# Editing a nanobody against a PCRF domain-containing protein

The target is a PCRF domain-containing protein from Planctomycetota, and the sequence used may be just one domain of it. The site considered here consists of helical surface and an adjoining loop, with a mix of hydrophobic and charged side chains.

Target sequence: MTATPVLDRQFLAMRAKLLELAADFDRLERSGELAAADPRLTQLEEAVATLRESGSQRAEKIQHVFSRDYDPQWRSQMNL

Starting binder, a 124-residue nanobody: QVQLVESGGGLVQAGGSLRLSCAASERTDSIYAMGWFRQAPGKEREFVAAILLILGATDYADSVKGRFTISRDNNKNTISLQMNSLKPEDTAVYYCAASEIARYSRRPEDYDHWGQGTQVTVSS

Numbering runs sequentially along each chain and follows no antibody scheme. All structures, and all verdicts on whether an edit helps binding, are computed rather than measured. Each variant is built on the best design so far, called the parent, and edits are always to the binder. The starting design has no reliably modelled position on the target.

## Variant 1

Tyr32 to Asn in CDR1, Leu52 to Asp in CDR2 and Tyr104 to Asn in CDR3 lower predicted affinity. Large side chains give way to small polar ones, which may remove useful surface, but neither design docks convincingly, so no contacts explain the result.

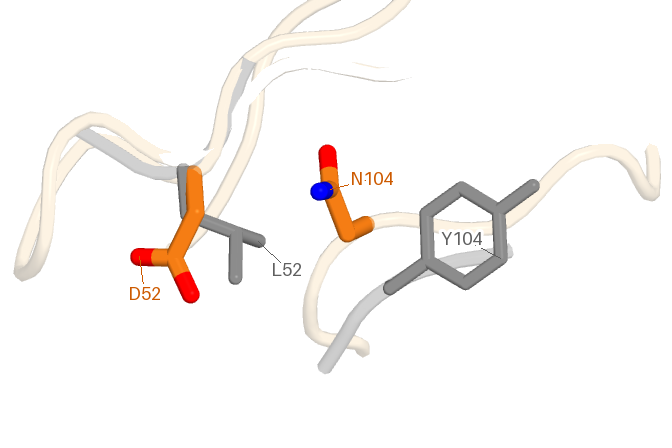
Leu52 to Asp and Tyr104 to Asn, with the parent laid onto the new pose and no target residue near enough to draw; close-ups show old side chains in gray, new ones in orange and target residues in blue. Here and below, any dashes link polar atoms that lie close in one sampled model; the text follows the consensus of the predictions, so the two can differ.

## Variant 2

Leu55 to Met and Gly56 to Glu, both in CDR2, are predicted to be deleterious. The pair trades a flexible glycine for a charge and keeps position 55 hydrophobic. With the pose still uncertain, the cause is unclear.

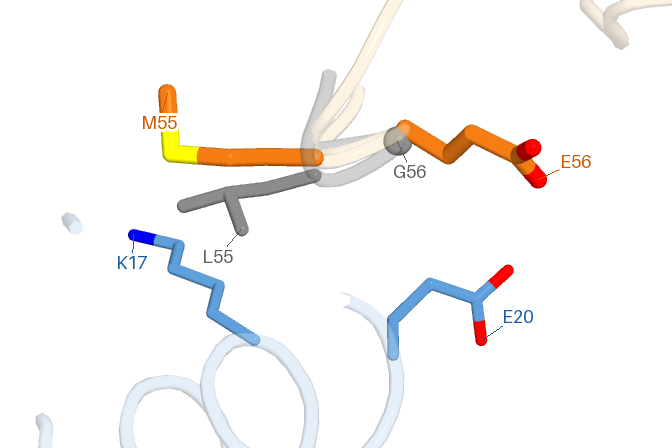
Leu55 to Met and Gly56 to Glu near target Lys17 and Glu20, with the parent laid onto the new pose.

## Variant 3

With Ile54 to Arg and Asp59 to Leu in CDR2, plus Arg103 to Leu in CDR3, predicted affinity falls. Rearranging charged and hydrophobic groups this way yields no dependable interface to interpret, and the starting design remains the parent.

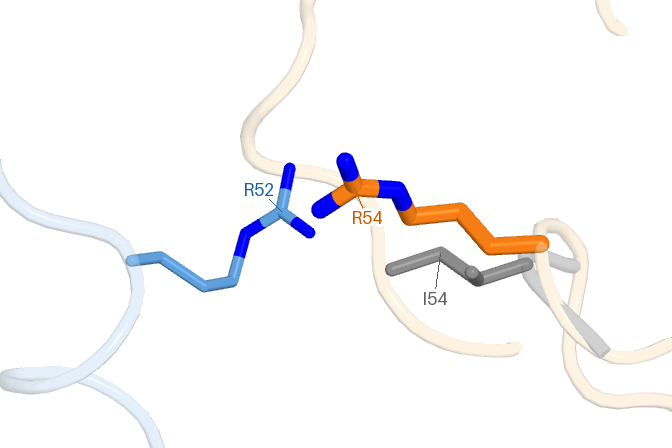
Ile54 to Arg near target Arg52, with the parent laid onto the new pose.

## Variant 4

Leu52 to Arg and Ile54 to Leu in CDR2, with Ile101 to Leu in CDR3, raise predicted affinity, and all three are carried forward. A defined pose now appears.

Binder Arg52 forms a salt bridge with target Glu45, hydrogen-bonds to Thr42 and the backbone of Ala36 and Leu41, and lies against those last two residues. Arginine suits such a spot because its long stem can pack while its guanidinium group donates hydrogen bonds in several directions. Binder Leu54 rests on target Phe25 and Glu45, whereas Leu101 makes no consistent contact. The arginine looks like the main contributor, although the edits are not tested separately.

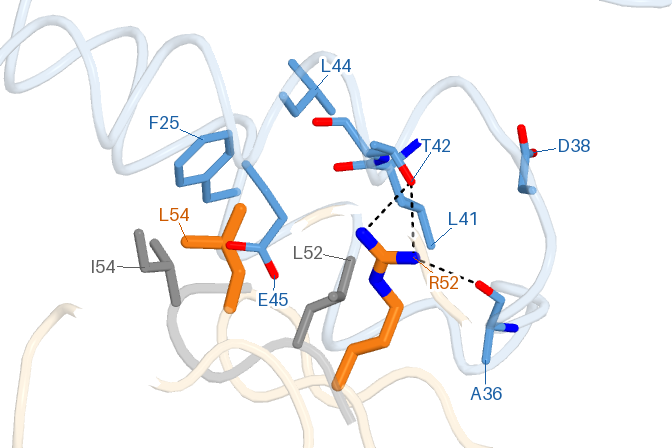
Leu52 to Arg and Ile54 to Leu beside target Phe25, Ala36, Leu41, Thr42 and Glu45.

## Variant 5

Predicted affinity drops sharply with Asp29 to Arg in CDR1 and Leu55 to Glu. In the parent, binder Asp29 pairs with the target's own Arg52, and binder Leu55 sits against target Phe25, Leu28 and Leu34. The variant no longer docks reliably. Either edit could be responsible: one would bring positive charges together, and the other would put a carboxylate on a hydrophobic patch.

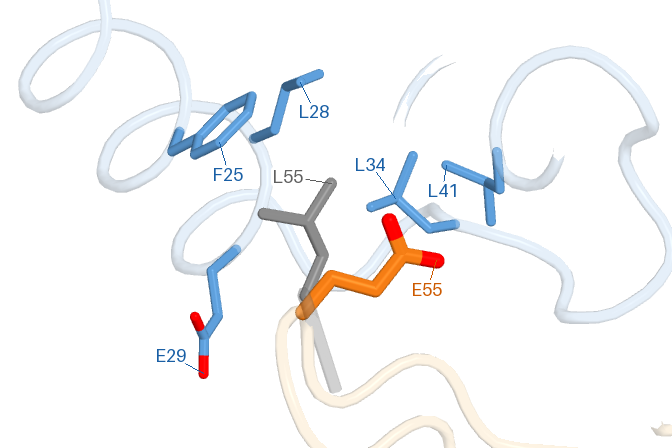
Leu55 to Glu near target Phe25, Leu28 and Leu34, with the variant laid onto the parent's pose.

## Variant 6

Tyr32 to Val and Thr58 to Lys, in CDR1 and CDR2, are predicted to be beneficial, giving a new parent. Valine only grazes target Glu45, where tyrosine packed, and lysine stays as marginal to target Leu34 and Ala36 as threonine was. The visible gain is at binder Leu54, which now reaches target Val48. Removing the bulky ring may let CDR2 settle closer, but the edited residues' own contacts do not explain the improvement.

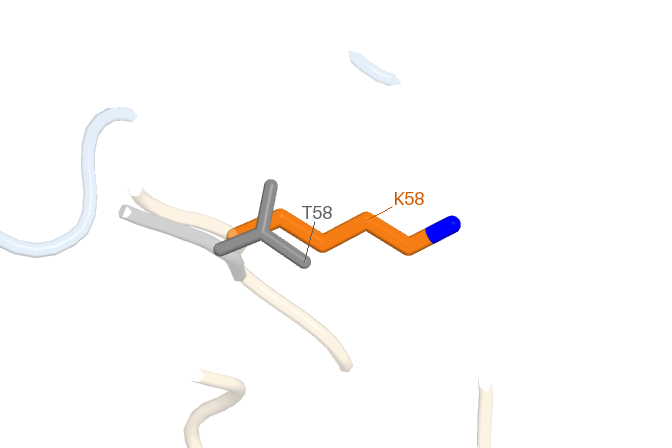
Thr58 to Lys, with no target residue near enough to draw.

## Variant 7

Arg52 to Tyr with Asp59 to Glu is predicted to be strongly deleterious. The pose becomes uncertain. Tyrosine cannot reproduce the salt bridge to target Glu45 and offers fewer hydrogen-bond donors, which seems the likelier cause, though lengthening binder Asp59 could also disturb its fit against target Ala36.

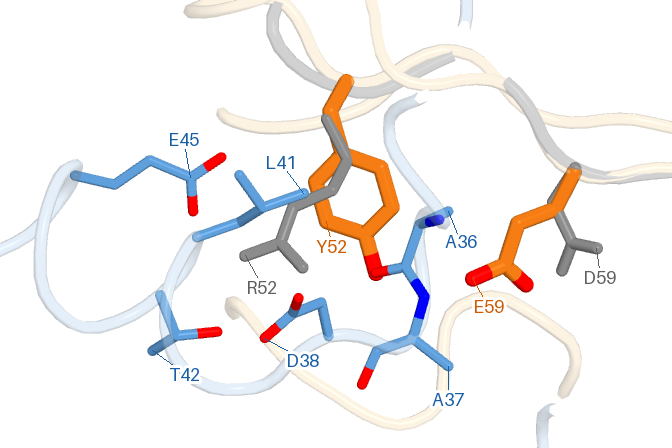
Arg52 to Tyr and Asp59 to Glu near target Ala36, Thr42 and Glu45, with the variant laid onto the parent's pose.

## Variant 8

Combining Arg52 to Lys with Ala102 to Tyr and Arg103 to Phe in CDR3 makes predicted affinity fall steeply. No reliable pose survives. Lysine keeps the charge but lacks arginine's broad hydrogen-bonding head. The new rings may also crowd the target helix, where binder Ala102 just brushed Thr42, Glu45 and Glu46, and Arg103 brushed Thr42.

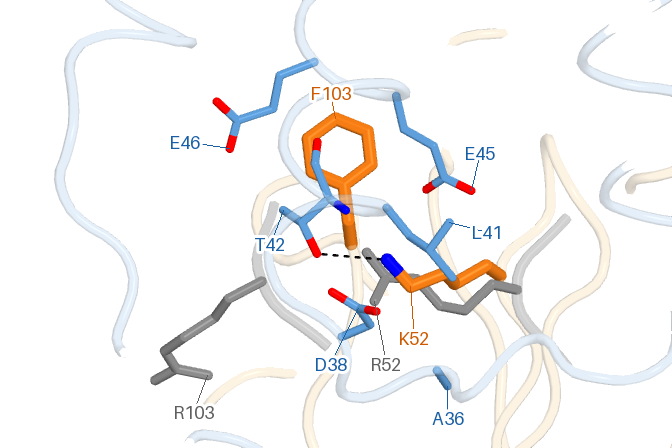
Arg52 to Lys and Arg103 to Phe near target Ala36, Thr42, Glu45 and Glu46.

## Variant 9

Asp29 to Gln and Ala57 to Phe in CDR2 bring a large fall in predicted affinity. Neutral glutamine loses the salt bridge to target Arg52. Where alanine lay on target Leu34 and Ala36, phenylalanine reaches Phe25, Leu28, Glu29 and Leu41, and the pose shifts.

Binder Leu55 leaves target Leu34 for Glu45 and Val48, Leu54 loses Phe25, and binder Arg52 packs against Glu45 instead of Ala36. The ring seems to win its contacts by displacing its neighbours.

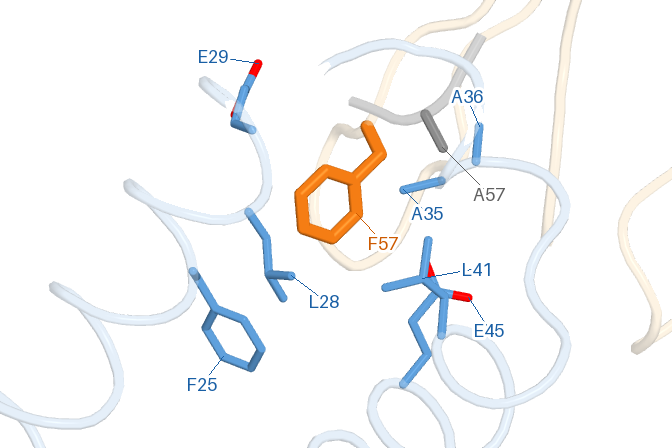
Ala57 to Phe among target Phe25, Leu28, Glu29, Ala36 and Leu41.

## Variant 10

For Asp29 to Glu together with Gly56 to Asp, predicted affinity falls a long way. Binder Glu29 preserves the salt bridge to target Arg52, though not the packing. Binder Asp56 presses against target Glu29, which glycine only skimmed, and Leu54 comes off target Phe25. Repulsion between the carboxylates is a plausible cause.

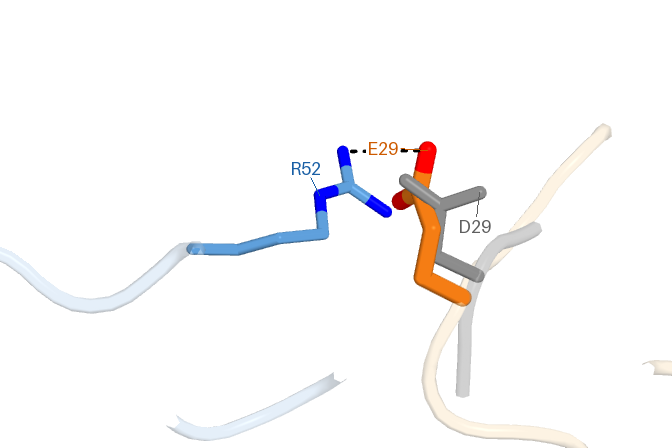
Asp29 to Glu beside target Arg52.

## Variant 11

Gly56 to Met and Ala57 to Pro are predicted to be highly deleterious. The parent's light touch on target Glu29 and its packing on Leu34 and Ala36 give way to an uncertain pose. Losing glycine's freedom next to a rigid proline may distort CDR2.

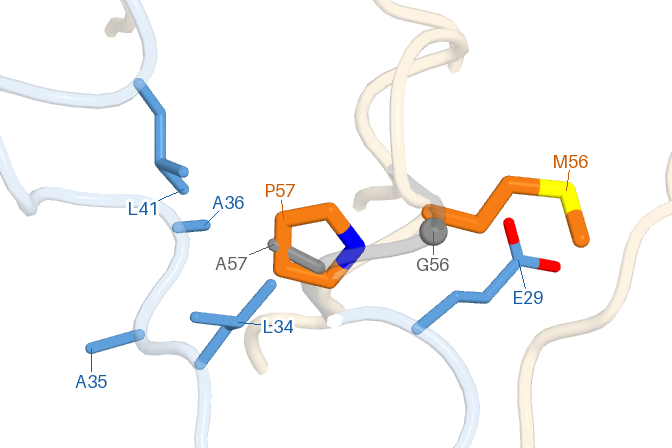
Gly56 to Met and Ala57 to Pro near target Glu29, Leu34 and Ala36.

## Variant 12

Leu54 to Val, Leu55 to His and Tyr104 to His greatly reduce predicted affinity. The binder loses its defined position. The leucines had together covered target Phe25, Leu34, Glu45 and Val48, while Tyr104 lay on Ala36. Shorter or more polar replacements probably cover this largely nonpolar surface less well.

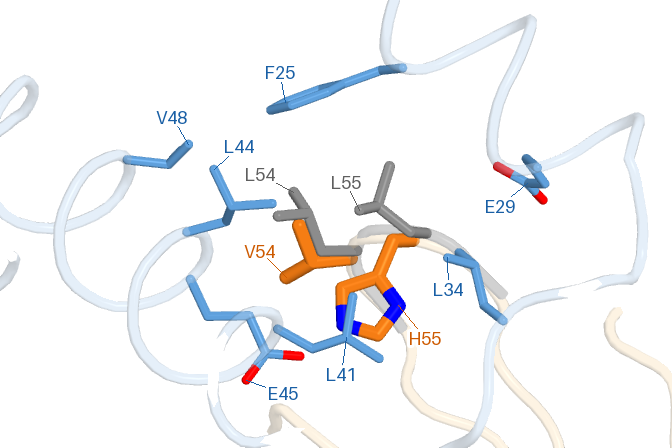
Leu54 to Val and Leu55 to His near target Phe25, Leu34 and Val48, with the variant laid onto the parent's pose.

## Variant 13

Predicted affinity falls heavily with Arg52 to Met and Ala102 to Pro. Methionine packs against target Glu45 but makes none of arginine's polar bonds, and proline meets target Glu46. Binder Leu55 also loses target Leu34. New backbone hydrogen bonds, from binder Leu54 to target Glu45 and from Lys58 to target Leu34 and Ala36, apparently cannot compensate.

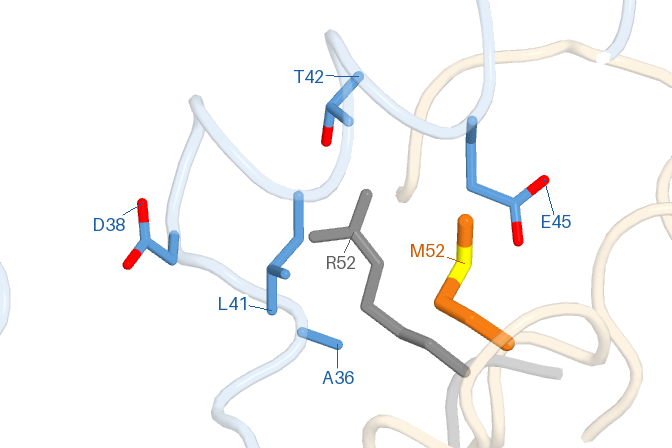
Arg52 to Met near target Ala36, Leu41, Thr42 and Glu45.

## Variant 14

With Ala102 to Gly and Arg103 to Lys, predicted affinity rises, and this variant becomes the parent. Both new residues only brush target Thr42, and position 102 gives up its slight contact with Glu45 and Glu46. The gains lie nearby: binder Leu101 now packs against both glutamates, and Val32 against Glu45. Smaller side chains and a more flexible backbone may let these neighbours approach the helix.

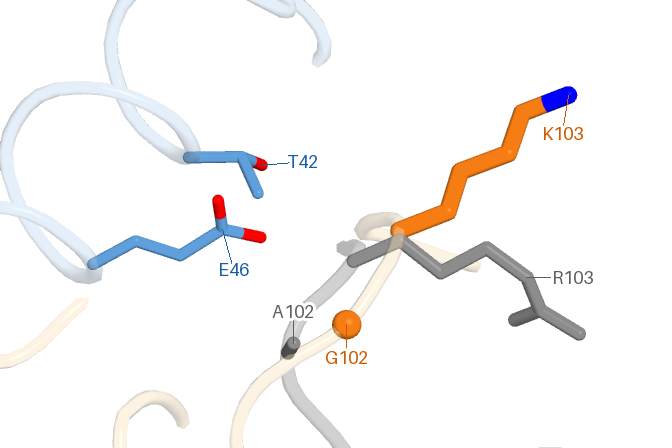
Ala102 to Gly and Arg103 to Lys near target Thr42 and Glu46.

## Variant 15

Arg27 to Asn in CDR1 and Leu101 to Trp are predicted to be deleterious. Asparagine removes a positive charge close to target Arg52, which ought to help. Tryptophan, however, contacts target Ala49 in place of Glu45 and Glu46, and that exchange may outweigh any relief from repulsion.

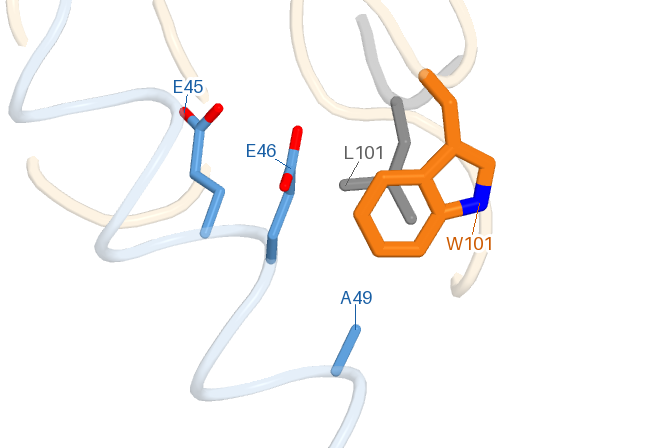
Leu101 to Trp beside target Glu45, Glu46 and Ala49.

## Variant 16

Asp29 to Tyr and Leu55 to Phe lower predicted affinity. Tyrosine still lies against target Arg52 but forms no salt bridge. Phenylalanine keeps leucine's partners and adds target Leu41 and Leu44, while binder Leu54 loses Leu44 and Leu101 gains Ala49. The missing charge pair may cost more than the extra packing returns, so phenylalanine alone remains an open question.

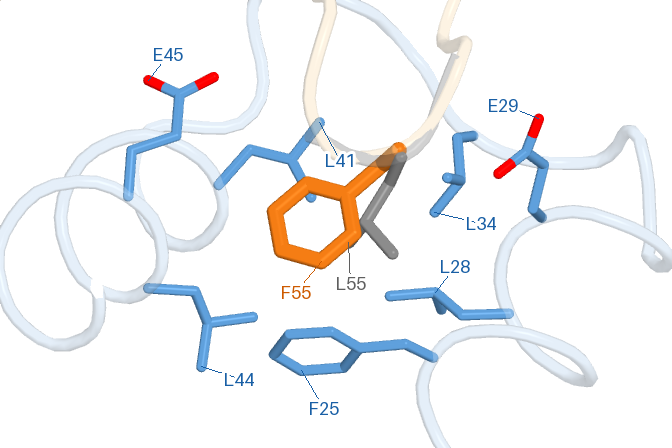
Leu55 to Phe among target Phe25, Leu28, Leu34, Leu41 and Leu44.

## Variant 17

Leu54 to Ile with Leu101 to Pro sends predicted affinity far down. Isoleucine holds target Phe25, Leu44 and Glu45 but misses Val48, suggesting that branching position matters. Proline loses the packing on Glu45 and Glu46, and binder Asp59 slips off target Ala36.

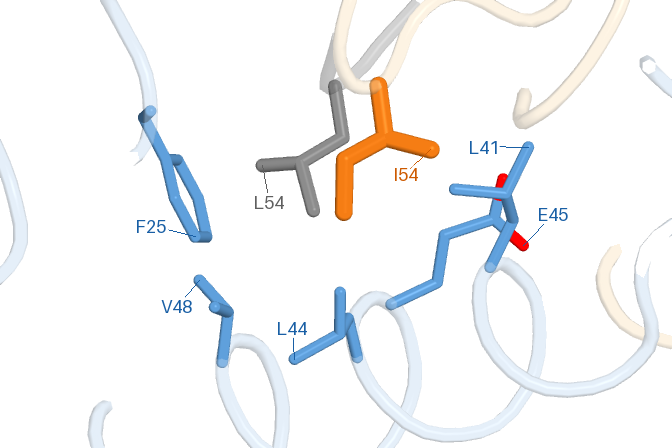
Leu54 to Ile near target Phe25, Leu44, Glu45 and Val48.

## Variant 18

Val32 to Tyr, Arg52 to Leu and Tyr104 to Leu are predicted to be severely deleterious. The pose is no longer dependable. Tyr32 was compatible with docking in variant 4, so suspicion falls on the loss of binder Arg52's polar bonds and of Tyr104's packing on target Ala36 and Ala37.

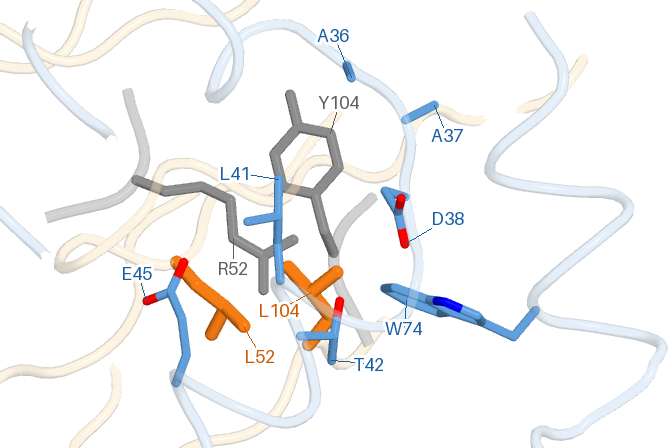
Arg52 to Leu and Tyr104 to Leu near target Ala36, Ala37, Thr42 and Glu45.

## Variant 19

Arg52 to Lys and Tyr104 to Glu cause a steep fall in predicted affinity. As in variant 8, a lysine design fails to dock reliably, hinting that charge alone is insufficient at position 52. Replacing the ring on target Ala36 and Ala37 with a carboxylate could also contribute.

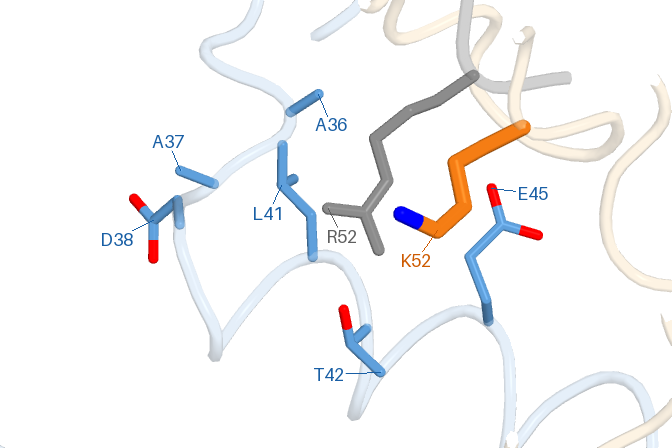
Arg52 to Lys near target Ala36, Thr42 and Glu45, with Ala37 also drawn.

## The final design

The best design is variant 14, which carries Tyr32 to Val, Leu52 to Arg, Ile54 to Leu, Thr58 to Lys, Ile101 to Leu, Ala102 to Gly and Arg103 to Lys. Its predicted affinity is far above that of the start, and its interface is modelled with moderate confidence.

Final sequence: QVQLVESGGGLVQAGGSLRLSCAASERTDSIVAMGWFRQAPGKEREFVAAIRLLLGAKDYADSVKGRFTISRDNNKNTISLQMNSLKPEDTAVYYCAASELGKYSRRPEDYDHWGQGTQVTVSS

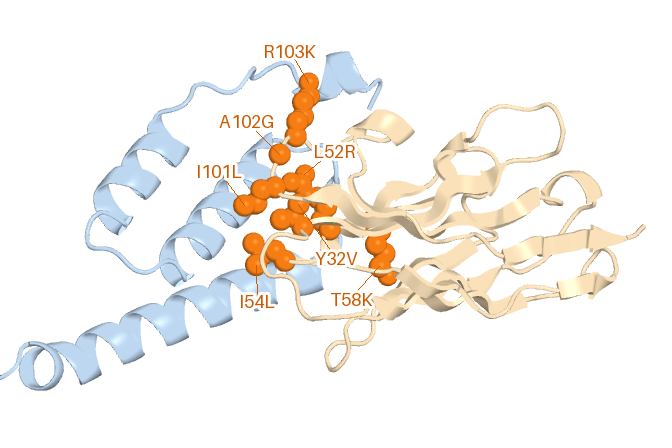
The final complex, with the target in pale blue, the binder in pale orange and side chains that differ from the start as orange spheres.

## What this target wants from a binder

Because edits always came in groups, preferences at single positions are inferences. The predictions most consistently favor arginine at binder position 52, bonding to target Glu45, Thr42 and the Ala36 backbone. Every variant that replaces it fares far worse.

Beside it, they favor leucines at binder positions 54 and 55, covering target Phe25, Leu28, Leu34, Leu44 and Val48, followed by small Gly56 and Ala57. Binder Val32 and Leu101 supply nonpolar packing against target Glu45, with Leu101 also reaching Glu46. Glycine at 102 with lysine at 103 appears to leave room for this, and Tyr104 covers target Ala36 and Ala37.

At the edges, the modelled interface pairs opposite charges: binder Asp29 with target Arg52, and framework Arg72, never edited, with target Glu29. The predictions argue against losing the acid at binder position 29, placing an acid near target Glu29, putting polar groups on the hydrophobic patch, and adding bulky rings or prolines at binder positions 57, 101 and 102.